Designing a minibinder against Hirschia HPr

The surface covered by the binder lies on HPr from Hirschia, the phosphocarrier protein of the phosphotransferase system. It consists of two helical stretches and their neighbouring loops, with a mixture of nonpolar, polar and charged side chains.

Target sequence: MTETLTKSATICNTRGLHARASAALAREALKFDSKIIVSHEGEKASAIAVMDLLMLTAYKGCVVEVSAEGKDADQAIVAIVDLIENRFGEDD

Starting minibinder, 86 residues: DRAKKIIKVIKEKMNPILFKIVEESDEDMDEIELELVKIALYFANEEGLMTDEEVAEALEEFEKSEGDGFFGKFLREILKIFKKKQ

Backbone model:
Amino acid sequence: MTETLTKSATICNTRGLHARASAALAREALKFDSKIIVSHEGEKASAIAVMDLLMLTAYKGCVVEVSAEGKDADQAIVAIVDLIENRFGEDD
Amino acid sequence: DRAKKIIKVIKEKMNPILFKIVEESDEDMDEIELELVKIALYFANEEGLMTDEEVAEALEEFEKSEGDGFFGKFLREILKIFKKKQ
């Protein structure tokens, strides 16, 4: 019941995890009934806390860890990793 | 310490309005990041945690970043600035 799922994702949009990307990530995370954590180089941020996501300073090329625990953790992980790997819907 | 208080106040004041600021802005991404910096400095100054001069210095340092104007990076720079001044 309390199993935590973790998957790595690489930041591939030009601006990285900036304000709009962080807000998009948080908006996506809010769709799920799971606790989602994004980690980078020992720093952790709740996926619904845009300010904490911004402070991860995850630039293009950075690898982040996405962790989820909850009722739909497997769907949450897939959705967040897909969003990251699709450059948060940005063209560049 | 003071750097941690500044970050705490910024998070408390901006978290409830951050989605609205980002979604309702019709400015480009660089202008949005600058707007966020200005709002954060306003809150820190209003709470008495940064002087007018410290606000001006922080804004100048952010503008020096040219092409690297991330609000998240700015917040981490605040932590560095006030650690050095201790």

The structures and binding effects described here may look plausible, but all are computed and none is measured. Each design is made from the running best and compared with it. Mutations are always in the binder, and residues of HPr are marked as the target's.

1. D28->P leaves predicted binding unchanged. Proline removes a charge and restricts the backbone of a binder loop, but neither this design nor the starting one can be placed reliably on the target. The starting design remains the running best.

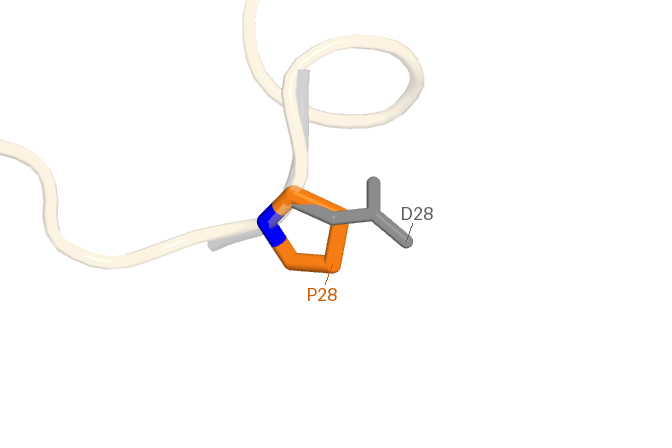
D28->P, with no target residue near enough to draw; close-ups show the old side chain in gray, the new one in orange and target residues in blue. The close-ups each come from a single predicted structure, whose polar contacts are dashed; the discussion ignores those that don't recur across predictions.

2. With M29->H + D30->Q + G72->S, the prediction again stays level. These polar substitutions in helices 2 and 4 still give no dependable binding mode, so there are no contacts to interpret, and none is kept.

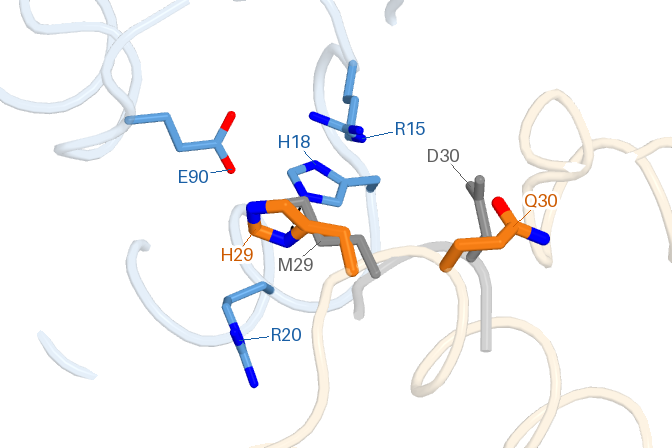
M29->H and D30->Q, with target R15, H18, R20 and E90.

3. K11->F + M29->L comes out behind in the prediction. Helix 1 trades a charge for an aromatic ring, and helix 2 trades one nonpolar side chain for another. The binder's position is uncertain before and after, so contacts cannot explain the loss. Both mutations are dropped.

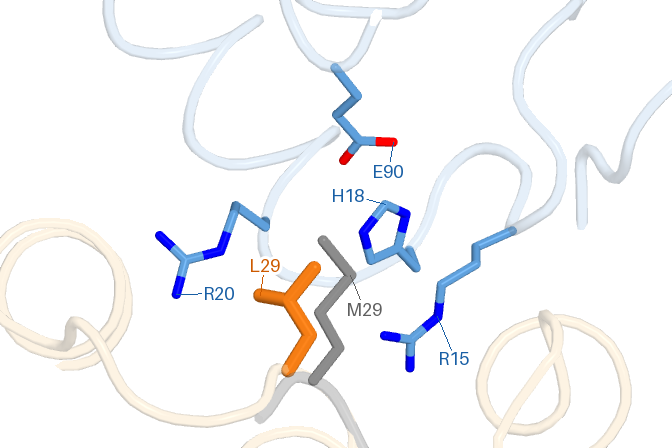
M29->L, with target R15, H18, R20 and E90.

4. N15->D + D68->K improves predicted binding and becomes the running best. The binder now takes up a well-defined position, with D15 in helix 1 lying against target M51. K68, in a loop, has no lasting contact with the target. That makes D15 the more obvious candidate, but the charge reversal at 68 could act indirectly, and the two effects cannot be separated.

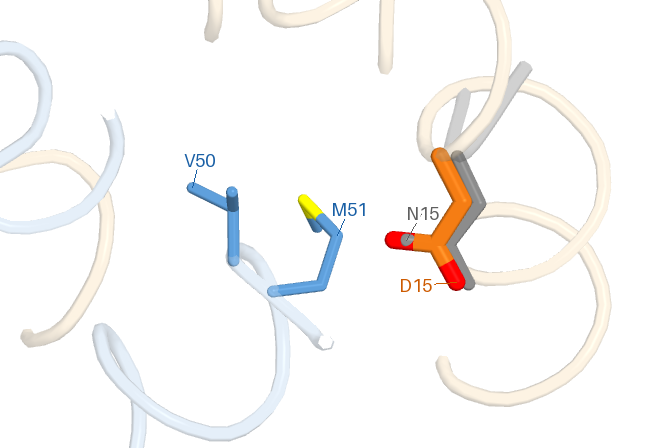
N15->D, with target V50 and M51.

5. The modelled interface improves with L18->I, which is carried forward. Both isomers rest against target V50 and M51, and binder M14, a turn away on helix 1, now also meets target M51. Moving the branch closer to the backbone probably lets the helix settle more snugly on this hydrophobic patch.

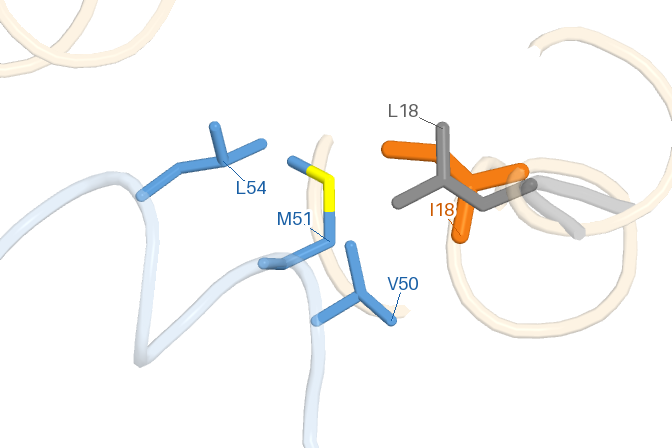
L18->I, with target V50, M51 and L54.

6. Predicted binding is reduced by K11->R + F19->V + I32->M, and the design is set aside. In helix 1, F19 spans target A23, A26, R27 and V50, whereas the short valine only grazes the last of these. R11 keeps the salt bridge to target D52 but loses lysine's packing against target M51. In helix 2, M32 makes fuller contact with target R20 than isoleucine does. The losses along helix 1 plausibly outweigh that gain.

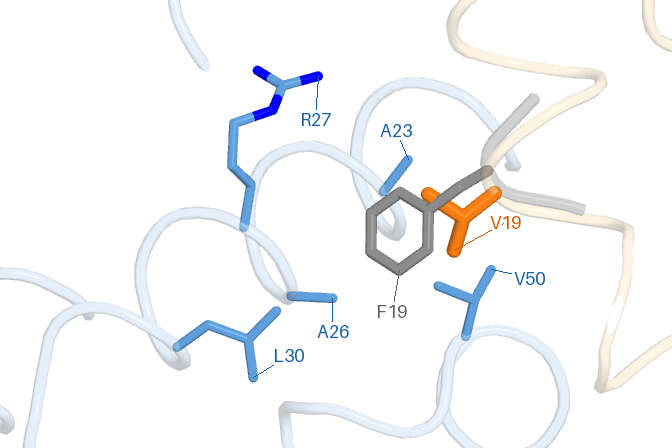
F19->V, with target A23, A26, R27, L30 and V50.

7. F19->L + M29->E + R76->K comes out ahead in the prediction, and all three mutations join the running best. L19 gives up target A26 but, unlike valine, still covers target A23, R27 and V50. E29 preserves methionine's packing against target R15, H18 and R20, adding a hydrogen bond to that histidine and a salt bridge to target R20. A carboxylate suits this basic patch, despite the like charge of target E90 nearby. Binder E27 also gains a backbone hydrogen bond with target R20. In helix 4, K76 stops packing against target E43 but retains the salt bridge to it and the contacts with target M55 and T57, and now hydrogen-bonds to the threonine. Any of the three could contribute.

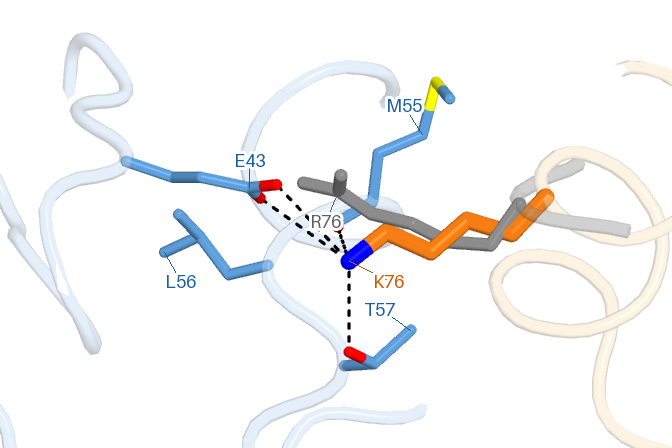
R76->K, with target E43, M55, L56 and T57.

8. D28->P + K80->A makes no appreciable difference to predicted binding and is not kept. Loop position 28 only brushes target R20 with either side chain, and position 80 in helix 4 stays out of steady contact. Binder E29 gains a hydrogen bond to the backbone of target A19 and is no longer close to target E90, without evident net benefit.

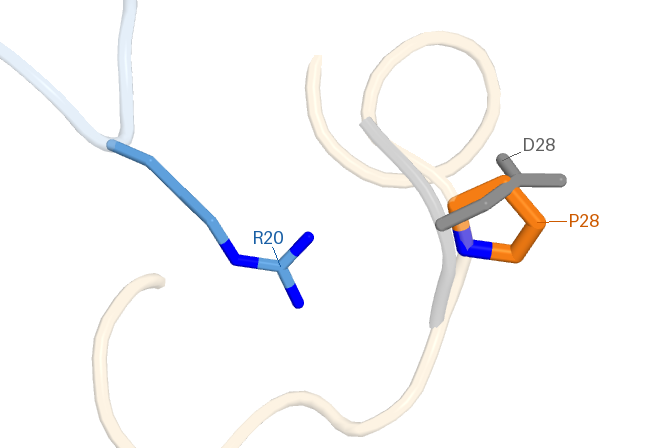
D28->P, with target R20.

9. With K11->W + I32->Q + G72->H, the modelled interface deteriorates, so the running best stands. W11 lies against target M51, D52 and M55, but offers the aspartate a hydrogen bond in place of a salt bridge. Q32 exchanges packing for a hydrogen bond to target R20, and H72 leans on target L54, which glycine hardly reaches. Elsewhere, binder I7 leaves target M55, L19 leaves target R27, and S25 loses its backbone hydrogen bond with target R20. The added bulk may be making local contacts at the expense of the overall fit.

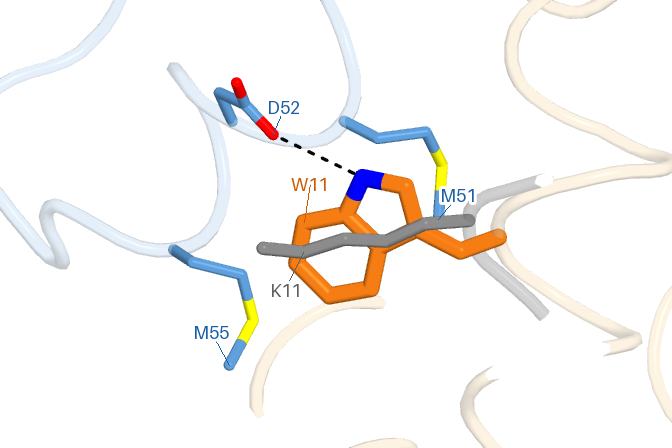
K11->W, with target M51, D52 and M55.

10. Predicted binding is unchanged after I10->V + I32->L + F70->S, and these mutations are left behind. Position 10 remains at the fringe of target M51, and position 32 still rests on target R20. In the loop, F70 contacts target R15, H18 and Y59, while serine just reaches the tyrosine. Binder V22 also loses target A19, and S25 gains a hydrogen bond to target R20. Either the aromatic packing is worth little here, or the other changes compensate for it.

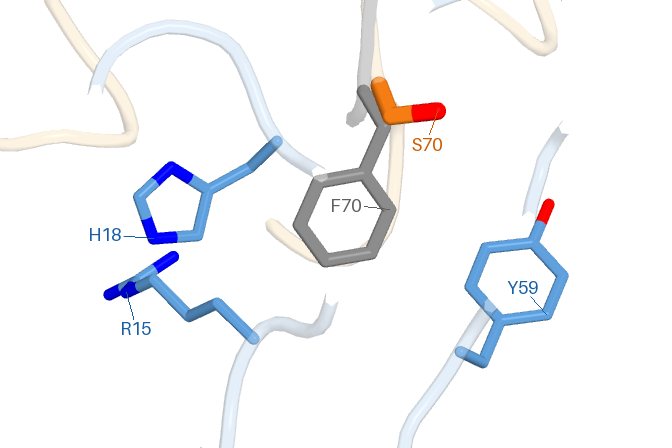
F70->S, with target R15, H18 and Y59.

11. L36->P falls far behind in the prediction and is discarded. L36 makes only glancing contact with target A19, yet with proline the binder no longer docks in a reliable position. Proline lacks the amide hydrogen needed for helical hydrogen bonding, so it probably disrupts helix 2, which presents E29 to the target.

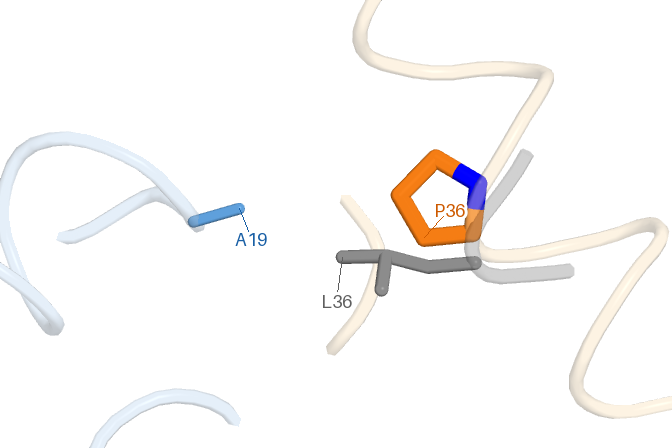
L36->P, with target A19.

12. A40->T + K73->Q improves the modelled interface and gives the next running best. Position 40 in helix 2 has no persistent target contact before or after, and position 73 in helix 4 goes from skimming target T57 and Y59 to skimming only the threonine. The clearer change is at binder D15, which trades packing against target M51 for packing against target V50 and hydrogen bonds to the backbone of both. Binder I7 loses target M55, and E29 is no longer near target E90. A small repositioning may explain the gain, though neither mutation can be singled out.

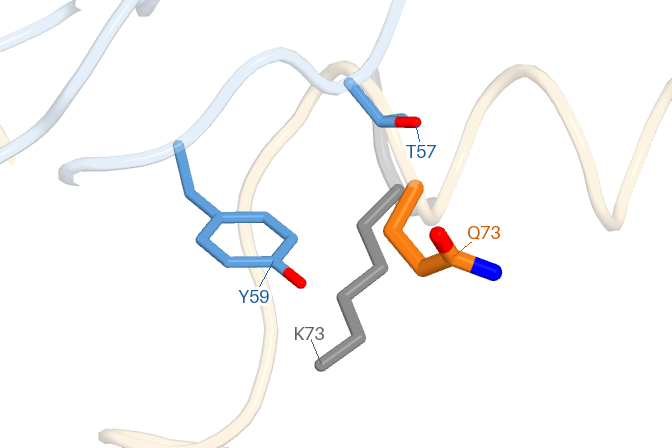
K73->Q, with target T57 and Y59.

13. Predicted binding is greatly reduced with K11->R + L75->K, and neither is retained. R11 keeps the salt bridge to target D52 and contact with target M51, but loses target M55. L75 in helix 4 sits on the hydrophobic cluster of target M51, L54 and M55; lysine keeps only the last and forms a salt bridge with target E43. Neighbouring K76 loses its packing against target M55 and its hydrogen bond to target T57. Placing a charge at a central nonpolar contact is the likely cost, although R11 also appears in design 6 and may share the blame.

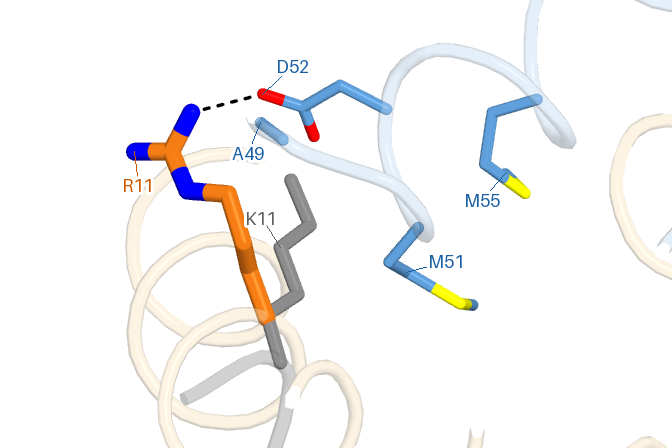
K11->R, with target A49, M51, D52 and M55.

14. On its own, I32->L comes out behind in the prediction, so isoleucine stays. Leucine packs more fully against target R20, and binder I7 and K76 gain contacts with target M55. However, K11 loses target M51, and D15 loses both its packing and its hydrogen bond with target V50. Those D15 contacts arise only in design 12, which may be why the same mutation is tolerated, with different partners, in design 10.

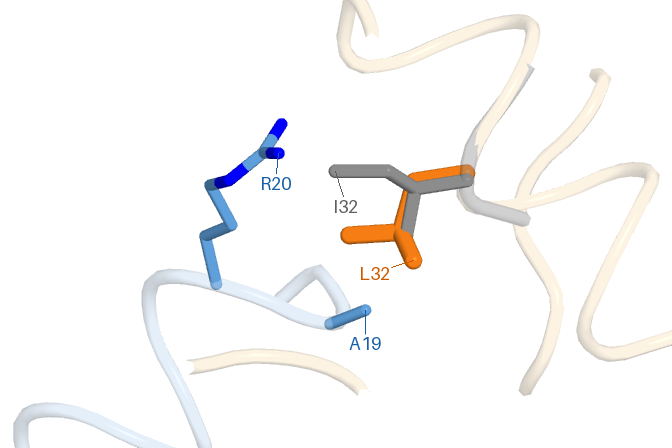
I32->L, with target A19 and R20.

15. Predicted binding is improved by D1->S, which enters the running best. The mutation removes a negative charge at the binder's N-terminus, where neither residue holds a contact with the target. The contacts do not explain this gain.

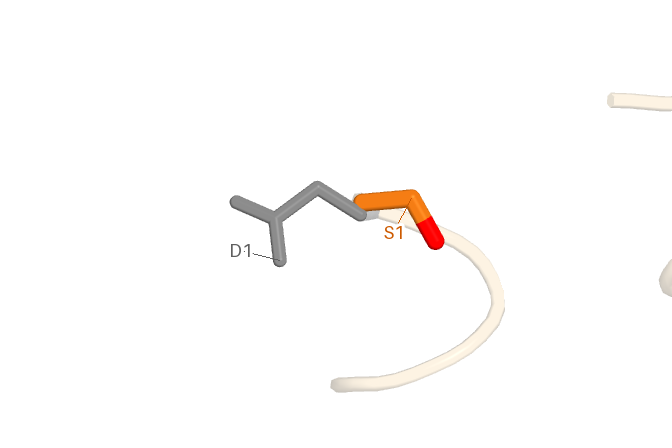
D1->S, with no target residue near enough to draw.

16. The modelled interface deteriorates sharply with I18->W + L19->N, and the pair is rejected. W18 keeps target V50 and M51 and extends to target A19 and A23. N19 loses all of leucine's contacts, with target A23, R27 and V50, and D15 loses its hold on the backbone of target V50 and M51. New packing by binder E23, I32 and F79 does not compensate. The large indole may displace helix 1, while the short, polar asparagine seems poorly matched to the surface that leucine covers.

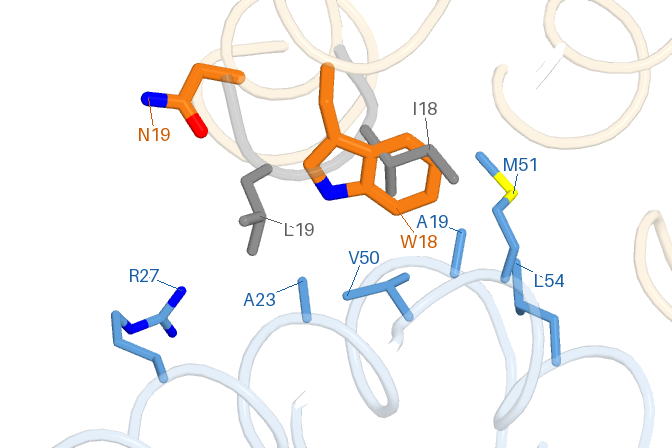
I18->W + L19->N, with target A19, A23, R27, V50, M51 and L54.

17. E61->G + F70->S + L79->F comes out ahead in the prediction and is kept. In helix 4, L79 scarcely reaches target M55, whereas the larger F79 lies against both target M51 and M55; flexible methionines are good partners for an aromatic ring. F70 has no steady contact in the running best, and S70 supplies a hydrogen bond to target Y59. Position 61 in helix 3 remains outside the interface. Both new interactions are plausible contributors, but their shares are unknown.

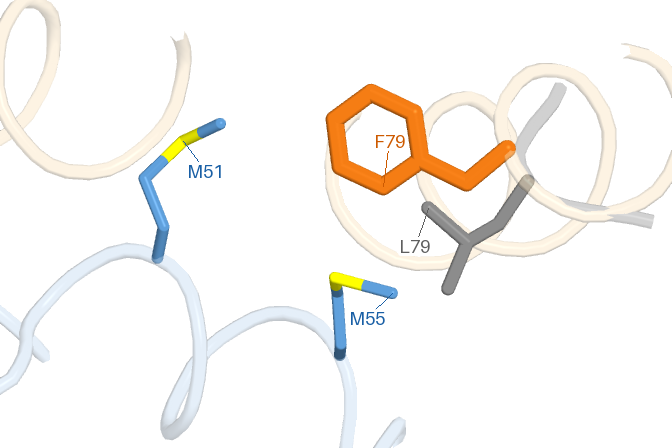
L79->F, with target M51 and M55.

Design 17 is the best overall, far ahead of the start in the prediction and with a confidently modelled interface. It carries D1->S + N15->D + L18->I + F19->L + M29->E + A40->T + E61->G + D68->K + F70->S + K73->Q + R76->K + L79->F.

Final sequence: SRAKKIIKVIKEKMDPIILKIVEESDEDEDEIELELVKITLYFANEEGLMTDEEVAEALEGFEKSEGKGSFGQFLKEIFKIFKKKQ

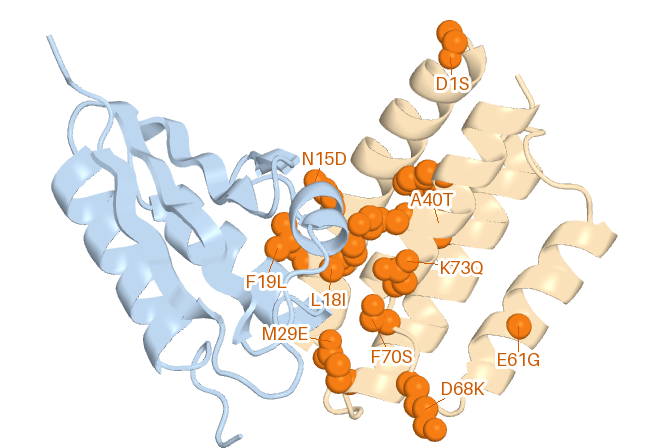
The whole final complex, with the target in pale blue, the binder in pale orange and side chains that differ from the start as orange spheres.

The predictions favor a binder that covers target V50, M51, L54 and M55 with nonpolar side chains. Here these are M14 and I18 from helix 1, and F71, L75 and F79 from helix 4. Isoleucine is preferred to leucine at 18, and position 19 appears to need a hydrophobic residue long enough to span target A23, R27 and V50, as leucine does.

Around that centre, they favor matched polar groups. Binder K11 pairs with target D52, D15 hydrogen-bonds to the backbone of target V50 and M51, and S70 and K76 hydrogen-bond to target Y59 and T57, respectively. The target's arginines take acidic partners: E23 for target R27, D30 for target R15, and E29 for target R20 as well as the nearby histidine. Backbone hydrogen bonds at binder V22, S25 and E27 further hold target R20, while E33 engages the backbone of target A19. Several of these positions are never varied, so their roles rest on the modelled structure alone.

The predictions argue against proline within helix 2 and, less certainly because the mutations come in combination, against a charge at 75, a short or polar residue at 19, tryptophan at 18, and arginine or an aromatic residue at 11. They also suggest that extra contact at one position is a poor bargain when it loosens the fit of helix 1 elsewhere.